# Fitting a nanobody to a strand edge on 5-hydroxyisourate hydrolase

An exposed β-strand poses a mixed chemical problem. Its backbone offers hydrogen bonds that demand precise alignment, while its side chains can put greasy groups right beside charged ones that are costly to take out of water. This site on bacterial 5-hydroxyisourate hydrolase had that mixture, with alanine, valine and proline among threonines and acids.

Every structure and outcome described here came from a model's prediction of the interface, and none was measured at the bench.

Target sequence: MSLSTHVLDSARGRPAAGVPVRLESRKQDGWVPVAEATTDDDGRVREFVTDGPPEGVHRLVFDTETYFAGTRAFYPEVVVTFQITDAAEHHHVPLLLSPFAYSTYRGS

Starting nanobody: EVQLLESGGGLVQPGGSLRLSCAASGFKDNNYYSSWVRQAPGKGPEWVSGIGLFRGSPYYADSVKGRFTISRDNSKNTLYLQMNSLRAEDTAVYYCARSRVMIIGPSGGFEYRGQGTLVTVSS

In silico complex, binder last:
């Protein structure tokens, strides 16, 4: 199935457009880059790879430094590691982002 | 209207070098990933290299690592591929490509591509 994210700028209450996001998969020798995408005007990456990533451990790396350029912020990047146990399901890994805090959850 | 124009292809002996260029125009923003894709005669497209937006980090297919170098000159809106130590299996039409999503690896896709430039590596 697919893997998606949604970045909300919690301080502004708006989607965070233009956030570069890298998908990486865990392999024996560390992390292997799989795809890059940038959030759209709705703050979303709707699909990182066709048919989604396989079962295993993956992470999304959010380039929050680029998003916050020129603004005081604490997180130059945010890394969210997650496990896919059923590759037939859709997985949604959103980010609620502000200059000095973030949260994430498994959405749908 | 968006355009991608490749140049720099030609005939070269094994072990030789070529530098490909791709001029881009008409794109409305900078949120595109730029890559090189090649298609050998009778084969499907193969992703070769791409530049990410995480500070321009380069990515390469295993088949070209250590021999090819991707770069970009933002002031000229031009993408480059320096190809060294060329081999017969590098013979292909090389396309400059752009997309909102860059898939790193053999099943990479693209949203826009140019007309291509032919590289022939032969004795």
């Amino acid at each position: 199935m697919s893997l998606s994210t949604h970045v909300l700028d919690s301080a502004r209450g708006r989607p965070a457009a233009g956030v570069p996001v890298r998908l990486e998969s865990r392999k024996q020798d560390g992390w292997v880059p799989v795809a890059e995408a940038t959030t759209d005007d709705d703050g979303r990456v709707r699909e990182f790879v066709t048919d989604g990533p396989p079962e295993g451990v993956h992470r999304l790396v959010f380039d929050t430094e680029t998003y916050f350029a020129g603004t005081r912020a604490f997180y130059p990047e945010v890394v969210v590691t997650f496990q896919i146990t059923d590759a037939a399901e859709h997985h949604h890994v959103p980010l609620l982002l502000s200059p000095f805090a973030y949260s994430t959850y498994r959405g749908s | 209207e968006v355009q991608l124009l490749e140049s720099g292809g030609g005939l070269v002996q094994p072990g030789g070098s070529l530098r490909l260029s791709c001029a881009a125009s008409g794109f409305k923003d900078n949120n595109y990933y730029s890559s090189w894709v090649r298609q050998a005669p009778g084969k499907g497209p193969e992703w070769v290299s791409g530049i990410g937006l995480f500070r321009g980090s380069p990515y390469y297919a295993d088949s070209v690592k250590g021999r090819f170098t991707i770069s970009r000159d933002n002031s000229k809106n031009t993408l480059y591929l320096q190809m060294n130590s060329l081999r017969a299996e590098d013979t292909a039409v090389y396309y400059c490509a752009r997309s909102r999503v860059m898939i790193i690896g053999p099943s990479g896709g693209f949203e826009y591509r140019g007309q291509g430039t032919l590289v022939t590596v032969s004795s």

Residues are numbered sequentially along each chain, not by an antibody scheme. At the start, the binder's CDR3 loop paired with the strand backbone to backbone, joining M102 to target E36 and I104 to target V34. CDR1 lay by target T38, and CDR2 reached across target P20 and R22. Each trial made one or more swaps in the baseline, the best binder so far, and was compared with it.

## Trial 1: Y59Q

Glutamine replaced Y59 in CDR2, which rested on target P33 and E36 and hydrogen-bonded to E36. Predicted affinity fell sharply. The variant could not be placed reliably on the target. Glutamine can form hydrogen bonds, but it probably lacked the ring's reach and rigid packing surface.

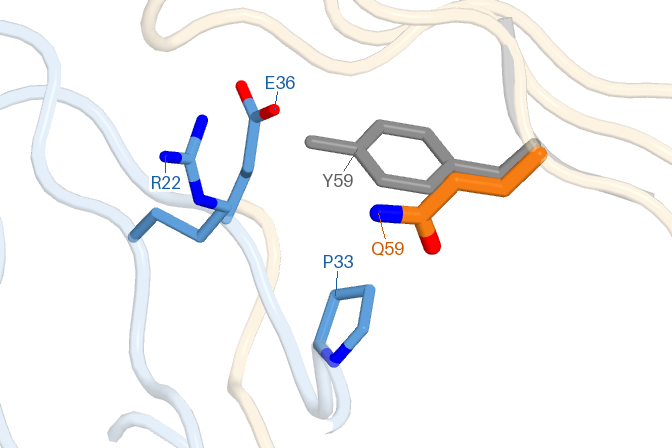
Y59Q overlaid on the earlier pose, with the old side chain gray, the new one orange, and target R22, P33 and E36 blue. Here and below, any dashes link polar atoms that lie close in one sampled model; the text goes by what most predictions agree on, which may be fewer bonds.

## Trial 2: Y33F

In CDR1, Y33 lay against target E36 and A37, with hydrogen bonds to T38 and the A37 backbone. With its hydroxyl removed, predicted affinity fell. Phenylalanine still touched these residues but lost the bonds, suggesting that a bulky ring fitted poorly here without a polar anchor.

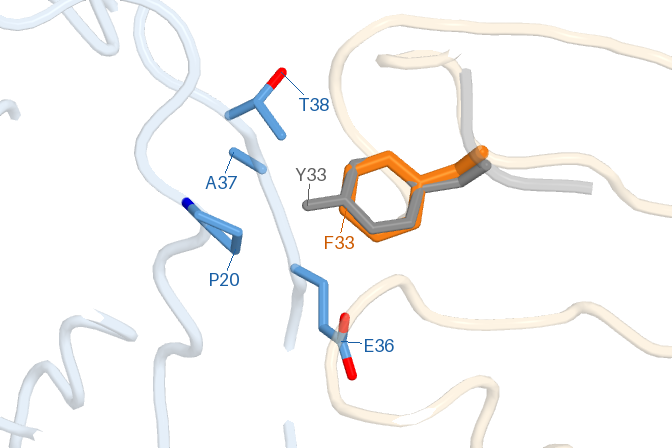
Y33F beside target P20, E36, A37 and T38.

## Trial 3: N31L + G52H + I103L + I104L

These swaps spanned all three loops. N31 touched target T38, G52 grazed target E36, I103 met target V49, and I104 lay along target P33 to A35. Predicted affinity fell.

The binder shifted. H52 gained a hydrogen bond to target T38 and L104 kept the strand pairing, but L31 and L103 loosened their contacts, and binder L53 and F54 lost some of theirs. Histidine may have crowded CDR2, though no single swap could be blamed.

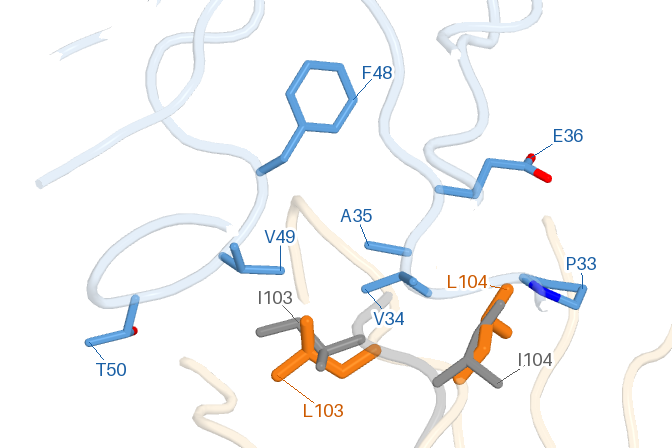
I103L and I104L with target P33 to E36 and F48 to T50.

## Trial 4: N31R

N31, the CDR1 residue resting on target T38, became arginine. Predicted affinity rose, and N31R entered the baseline. Arginine kept that contact and formed a salt bridge with target D41, while binder Y33 gained a hydrogen bond to target E36. The likely benefit was a positive charge on a chain long enough to reach the acid.

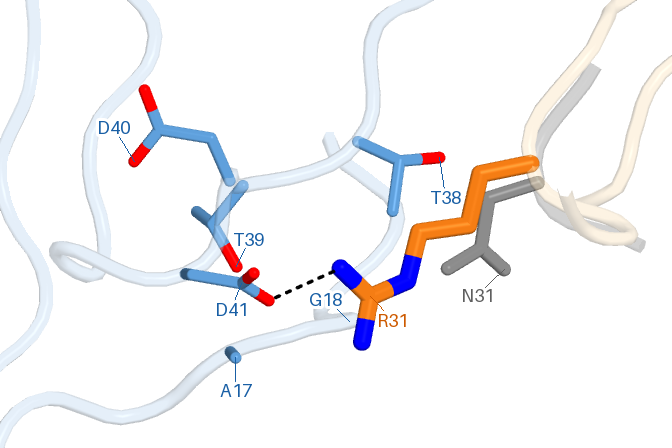
N31R near target A17, G18 and T38 to D41.

## Trial 5: R31Y + G52H + Y59W + I104H

Ring-bearing residues replaced R31, which paired with target D41; G52, beside target E36; Y59, against target R22, P33 and E36; and I104, paired with target V34. The result was a steep fall in predicted affinity. No dependable pose emerged, so the lost charge and added bulk were only plausible causes.

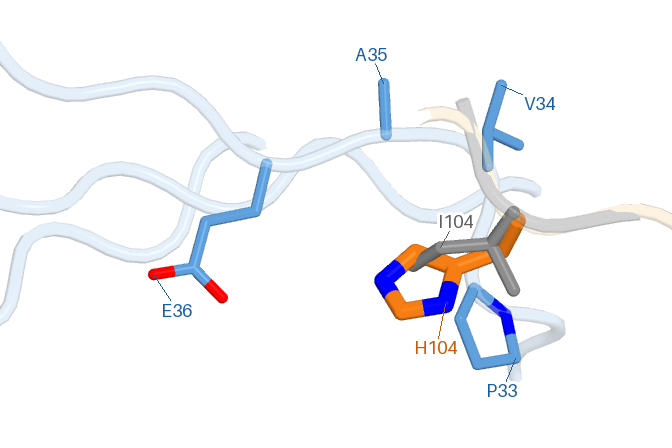
I104H alongside target P33, V34, A35 and E36.

## Trial 6: Y33R + R100G + I103L + I104M

Y33 hydrogen-bonded along target E36 to T38, a stretch that R100 in CDR3 only brushed. I103 and I104 covered target V49 and P33 to A35, respectively. Predicted affinity fell a long way. The binder's placement became uncertain, leaving no contacts to explain which swaps mattered.

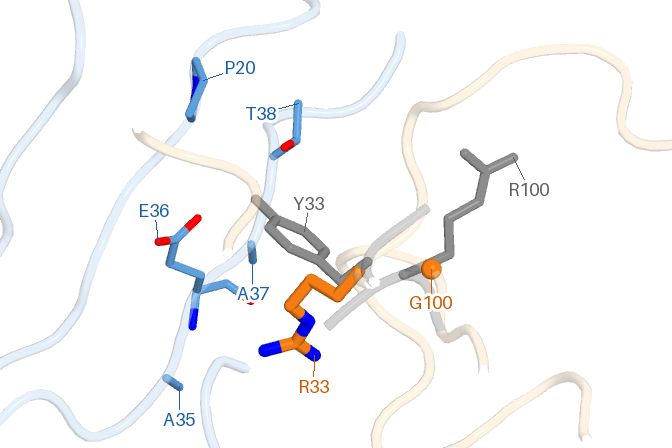
Y33R and R100G overlaid on the earlier pose, with target P20 and A35 to T38.

## Trial 7: Y33H + L53M + R55E + Y59A

Y33, Y59 and the backbone of L53 all hydrogen-bonded to target E36, while R55 in CDR2 formed a salt bridge with target E65. Predicted affinity fell heavily, and the model found no convincing arrangement. Putting a negative charge near an acid and removing the Y59 ring could both have contributed.

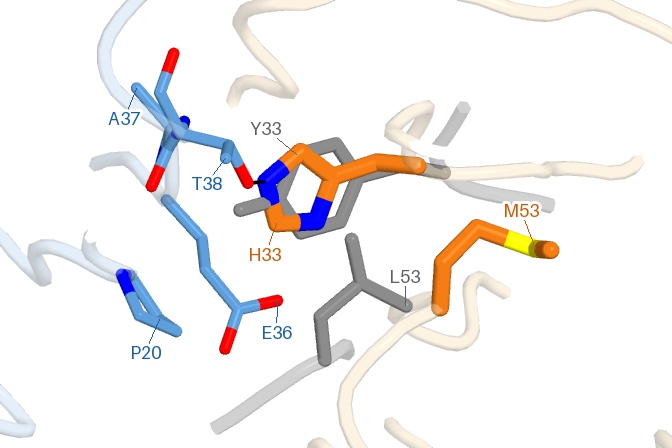
Y33H and L53M near target P20, E36, A37 and T38.

## Trial 8: R31V

Valine took the place of R31, which leaned on target T38 and paired with D41. This brought a large fall in predicted affinity. V31 still touched the threonine but could not make the salt bridge, pointing to charge pairing as this position's main contribution.

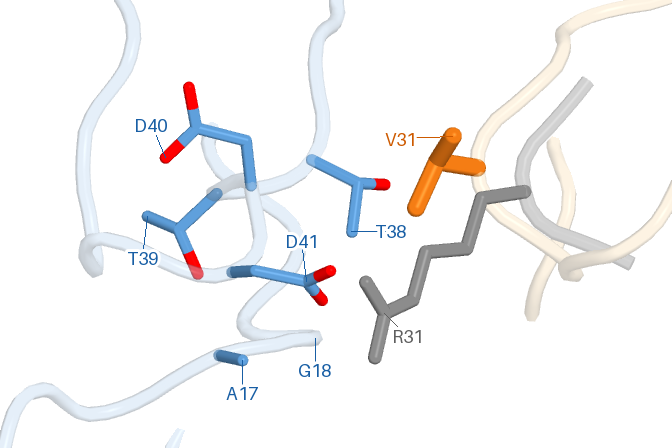
R31V with target A17, G18 and T38 to D41.

## Trial 9: I103L

I103 in CDR3, seated against target V49, became its isomer leucine. Predicted affinity held about level, and the baseline kept isoleucine. Leucine made the same contact, although binder Y33 lost its hydrogen bond to target E36. This hydrophobic patch seemed to accept either branching pattern.

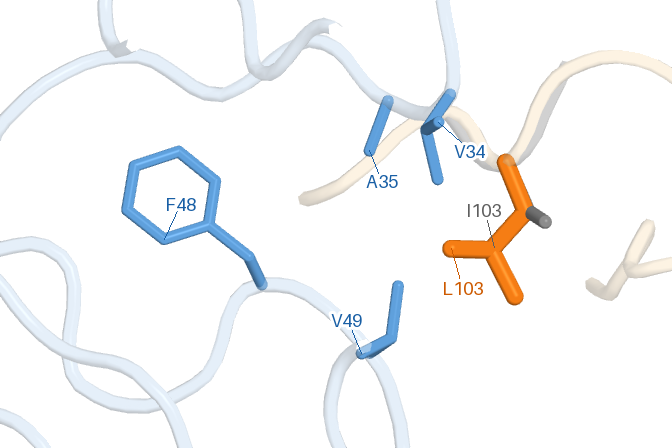
I103L among target V34, A35, F48 and V49.

## Trial 10: Y59V

Y59 lay against target R22 and P33 and hydrogen-bonded to E36. With valine there, predicted affinity fell. V59 only skimmed target P33, and binder R31 and F54 lost their respective contacts with target T38 and F62. Valine was probably too short to do tyrosine's job, though the contacts did not explain why glutamine had been more costly.

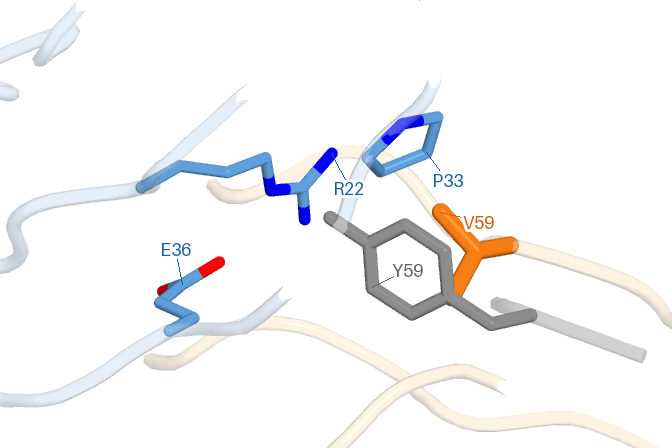
Y59V facing target R22, P33 and E36.

## Trial 11: Y33T

The much smaller threonine replaced Y33, which packed and hydrogen-bonded along target E36 to T38. Predicted affinity rose, so Y33T joined N31R in the baseline.

T33 simply rested on target E36, without the old hydrogen bonds. Elsewhere, binder R31 gained contact with target G18 and binder L53 with target T38, while binder F54 left target F62 and binder R55 parted from target E65. Removing the ring may have let the neighboring loops settle differently. That reading also fits Y33F, which gave up the bonds but kept the bulk.

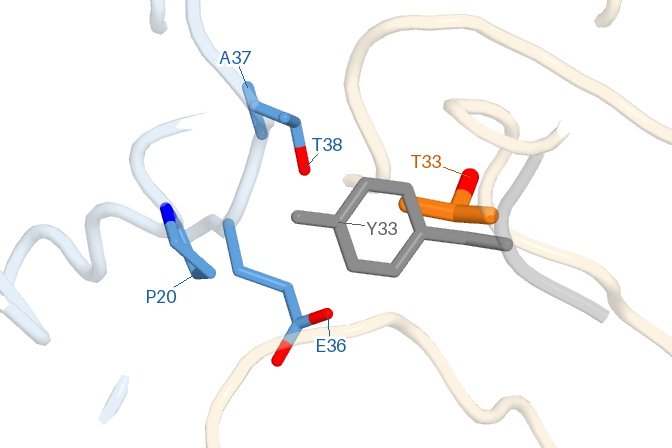
Y33T beside target P20, E36, A37 and T38.

## Trial 12: L53N

L53 in CDR2 now touched target P20 and T38, and its backbone bonded to E36. Asparagine brought a rise in predicted affinity and was carried forward. N53 kept the proline contact and the backbone bond while adding a hydrogen bond to target T38. An amide probably suited that threonine's hydroxyl better than a hydrocarbon did.

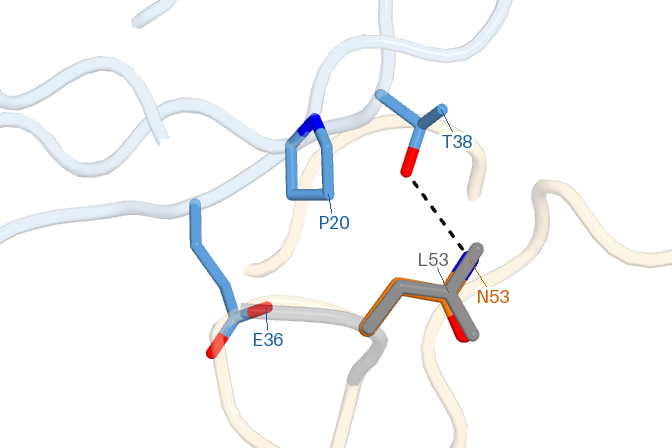
L53N with target P20, E36 and T38.

## Trial 13: S107A

S107 in CDR3, which had no lasting contact with the target, became alanine. Predicted affinity was essentially unchanged, and the swap was set aside. Alanine also stayed off the target, and binder I104 lost its contact with target A35 at no evident cost.

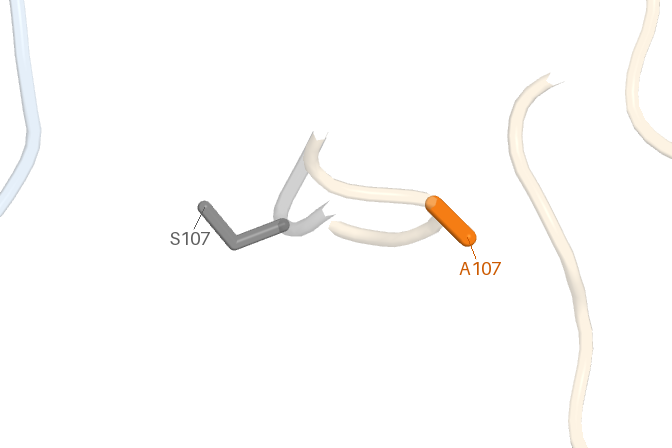
S107A with the old binder overlaid on the new pose and no target residue close enough to draw.

## Trial 14: R31K

Lysine replaced R31, the partner of target T38 and D41. Predicted affinity stayed about the same, and arginine remained in the baseline. K31 reproduced both the packing and the salt bridge, so either long, positive side chain appeared to serve.

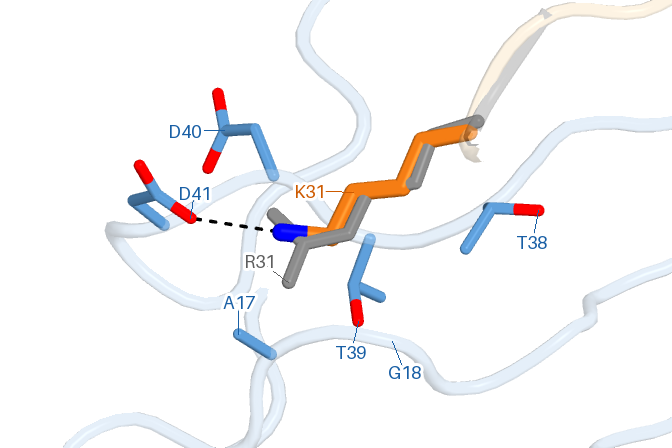
R31K near target A17, G18 and T38 to D41.

## Trial 15: S99A

S99, at the start of CDR3, had no consistent partner on the target. Changing it to alanine left predicted affinity roughly where it was, and the baseline stood. A99 found no partner either, suggesting that the hydroxyl mattered little.

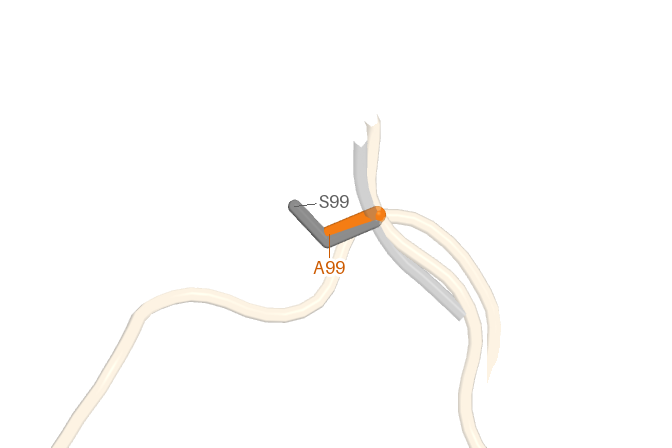
S99A, with no target residue near enough to show.

## Trial 16: F54Q

Glutamine replaced F54 in CDR2, which nestled among target P20, V21, R22, E36, V61 and D63 and bonded to E36 through its backbone. Predicted affinity fell steeply.

Q54 only grazed target T66. Binder N53 lost its hold on target P20 and E36, and binder R55 moved from target E77 to E65 and T66. The phenyl ring had probably anchored the whole loop, a role that a flexible polar chain could not fill.

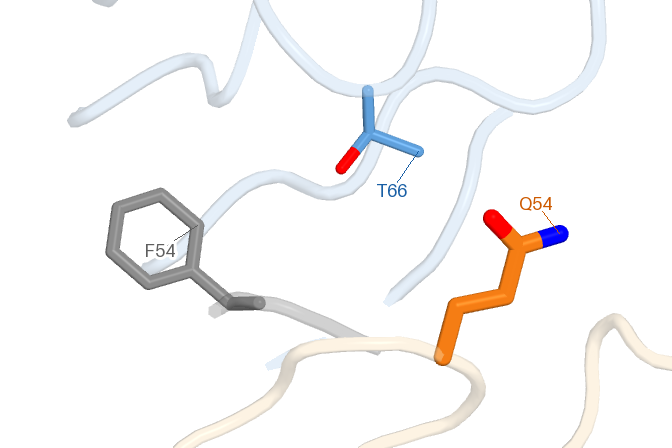
F54Q near target T66, with the old binder overlaid on the new pose.

## Trial 17: T33N + N53G + S57T + R100K

T33 rested on target E36, and N53 engaged target P20, E36 and T38. S57 in CDR2 lightly touched target R22 and E36, while R100 brushed target E36 to T38. Predicted affinity fell far below the baseline's.

N33 gained a hydrogen bond to the backbone of target E36, but G53 kept only faint contacts, and T57 and K100 stayed peripheral. Losing the bonds at position 53 was a plausible cause, though this trial did not isolate it.

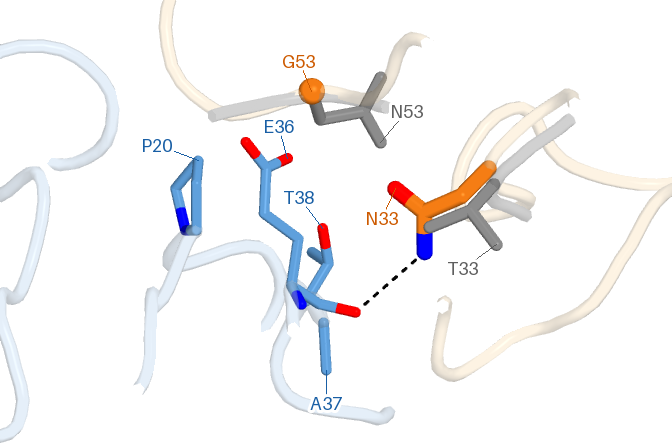
N53G and T33N with target P20, E36, A37 and T38.

## Trial 18: S99A + M102L + P106D + S107A

All of these swaps lay in CDR3. M102 lay against target E36 and paired with its backbone, whereas S99, P106 and S107 had no stable contacts. Predicted affinity rose, and the whole set entered the baseline.

L102 kept the backbone bond without methionine's packing, D106 just reached target T50, and both alanines stayed clear. Binder I104 lost contact with target A35. These changes did not explain the gain. Each alanine swap had been neutral alone, which hinted at M102L, P106D or a combined effect.

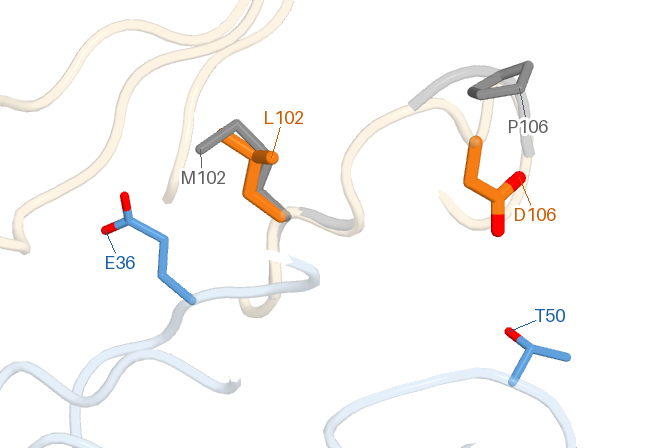
M102L and P106D with target E36 and T50.

## The resulting design

The best design came from trial 18 and carried N31R + Y33T + L53N + S99A + M102L + P106D + S107A. Its predicted affinity was far above the starting nanobody's, and its interface was modelled with confidence.

Final sequence: EVQLLESGGGLVQPGGSLRLSCAASGFKDNRYTSSWVRQAPGKGPEWVSGIGNFRGSPYYADSVKGRFTISRDNSKNTLYLQMNSLRAEDTAVYYCARARVLIIGDAGGFEYRGQGTLVTVSS

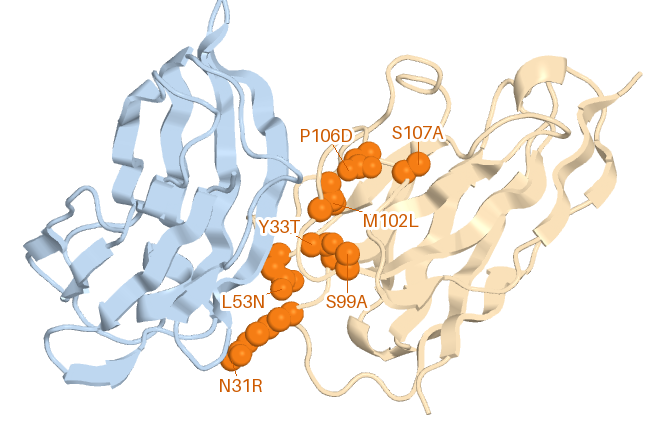
The whole final complex, with the target pale blue, the binder pale orange and side chains that differ from the start as orange spheres.

## What this target wants from a binder

The predictions favored a CDR3 that paired with the target strand, using the backbones of binder positions 102 and 104 to meet target E36 and V34. Hydrophobic side chains surrounded that pairing, with V101 on target A37 and F48, isoleucine or leucine at 103 on target V49, and I104 on target P33 and V34.

In CDR2, they favored phenylalanine at 54 in the patch around target P20, R22 and V61, tyrosine at 59 to cover target P33 and bond to E36, and asparagine at 53 to bond to target T38. R55 paired with target E77, though it was never tested alone. In CDR1, the preference was for arginine or lysine at 31 to reach target D41, and a compact threonine at 33.

The swaps to avoid, by these predictions, were those that removed the charge at 31, stripped the ring from 54 or 59, or put phenylalanine at 33.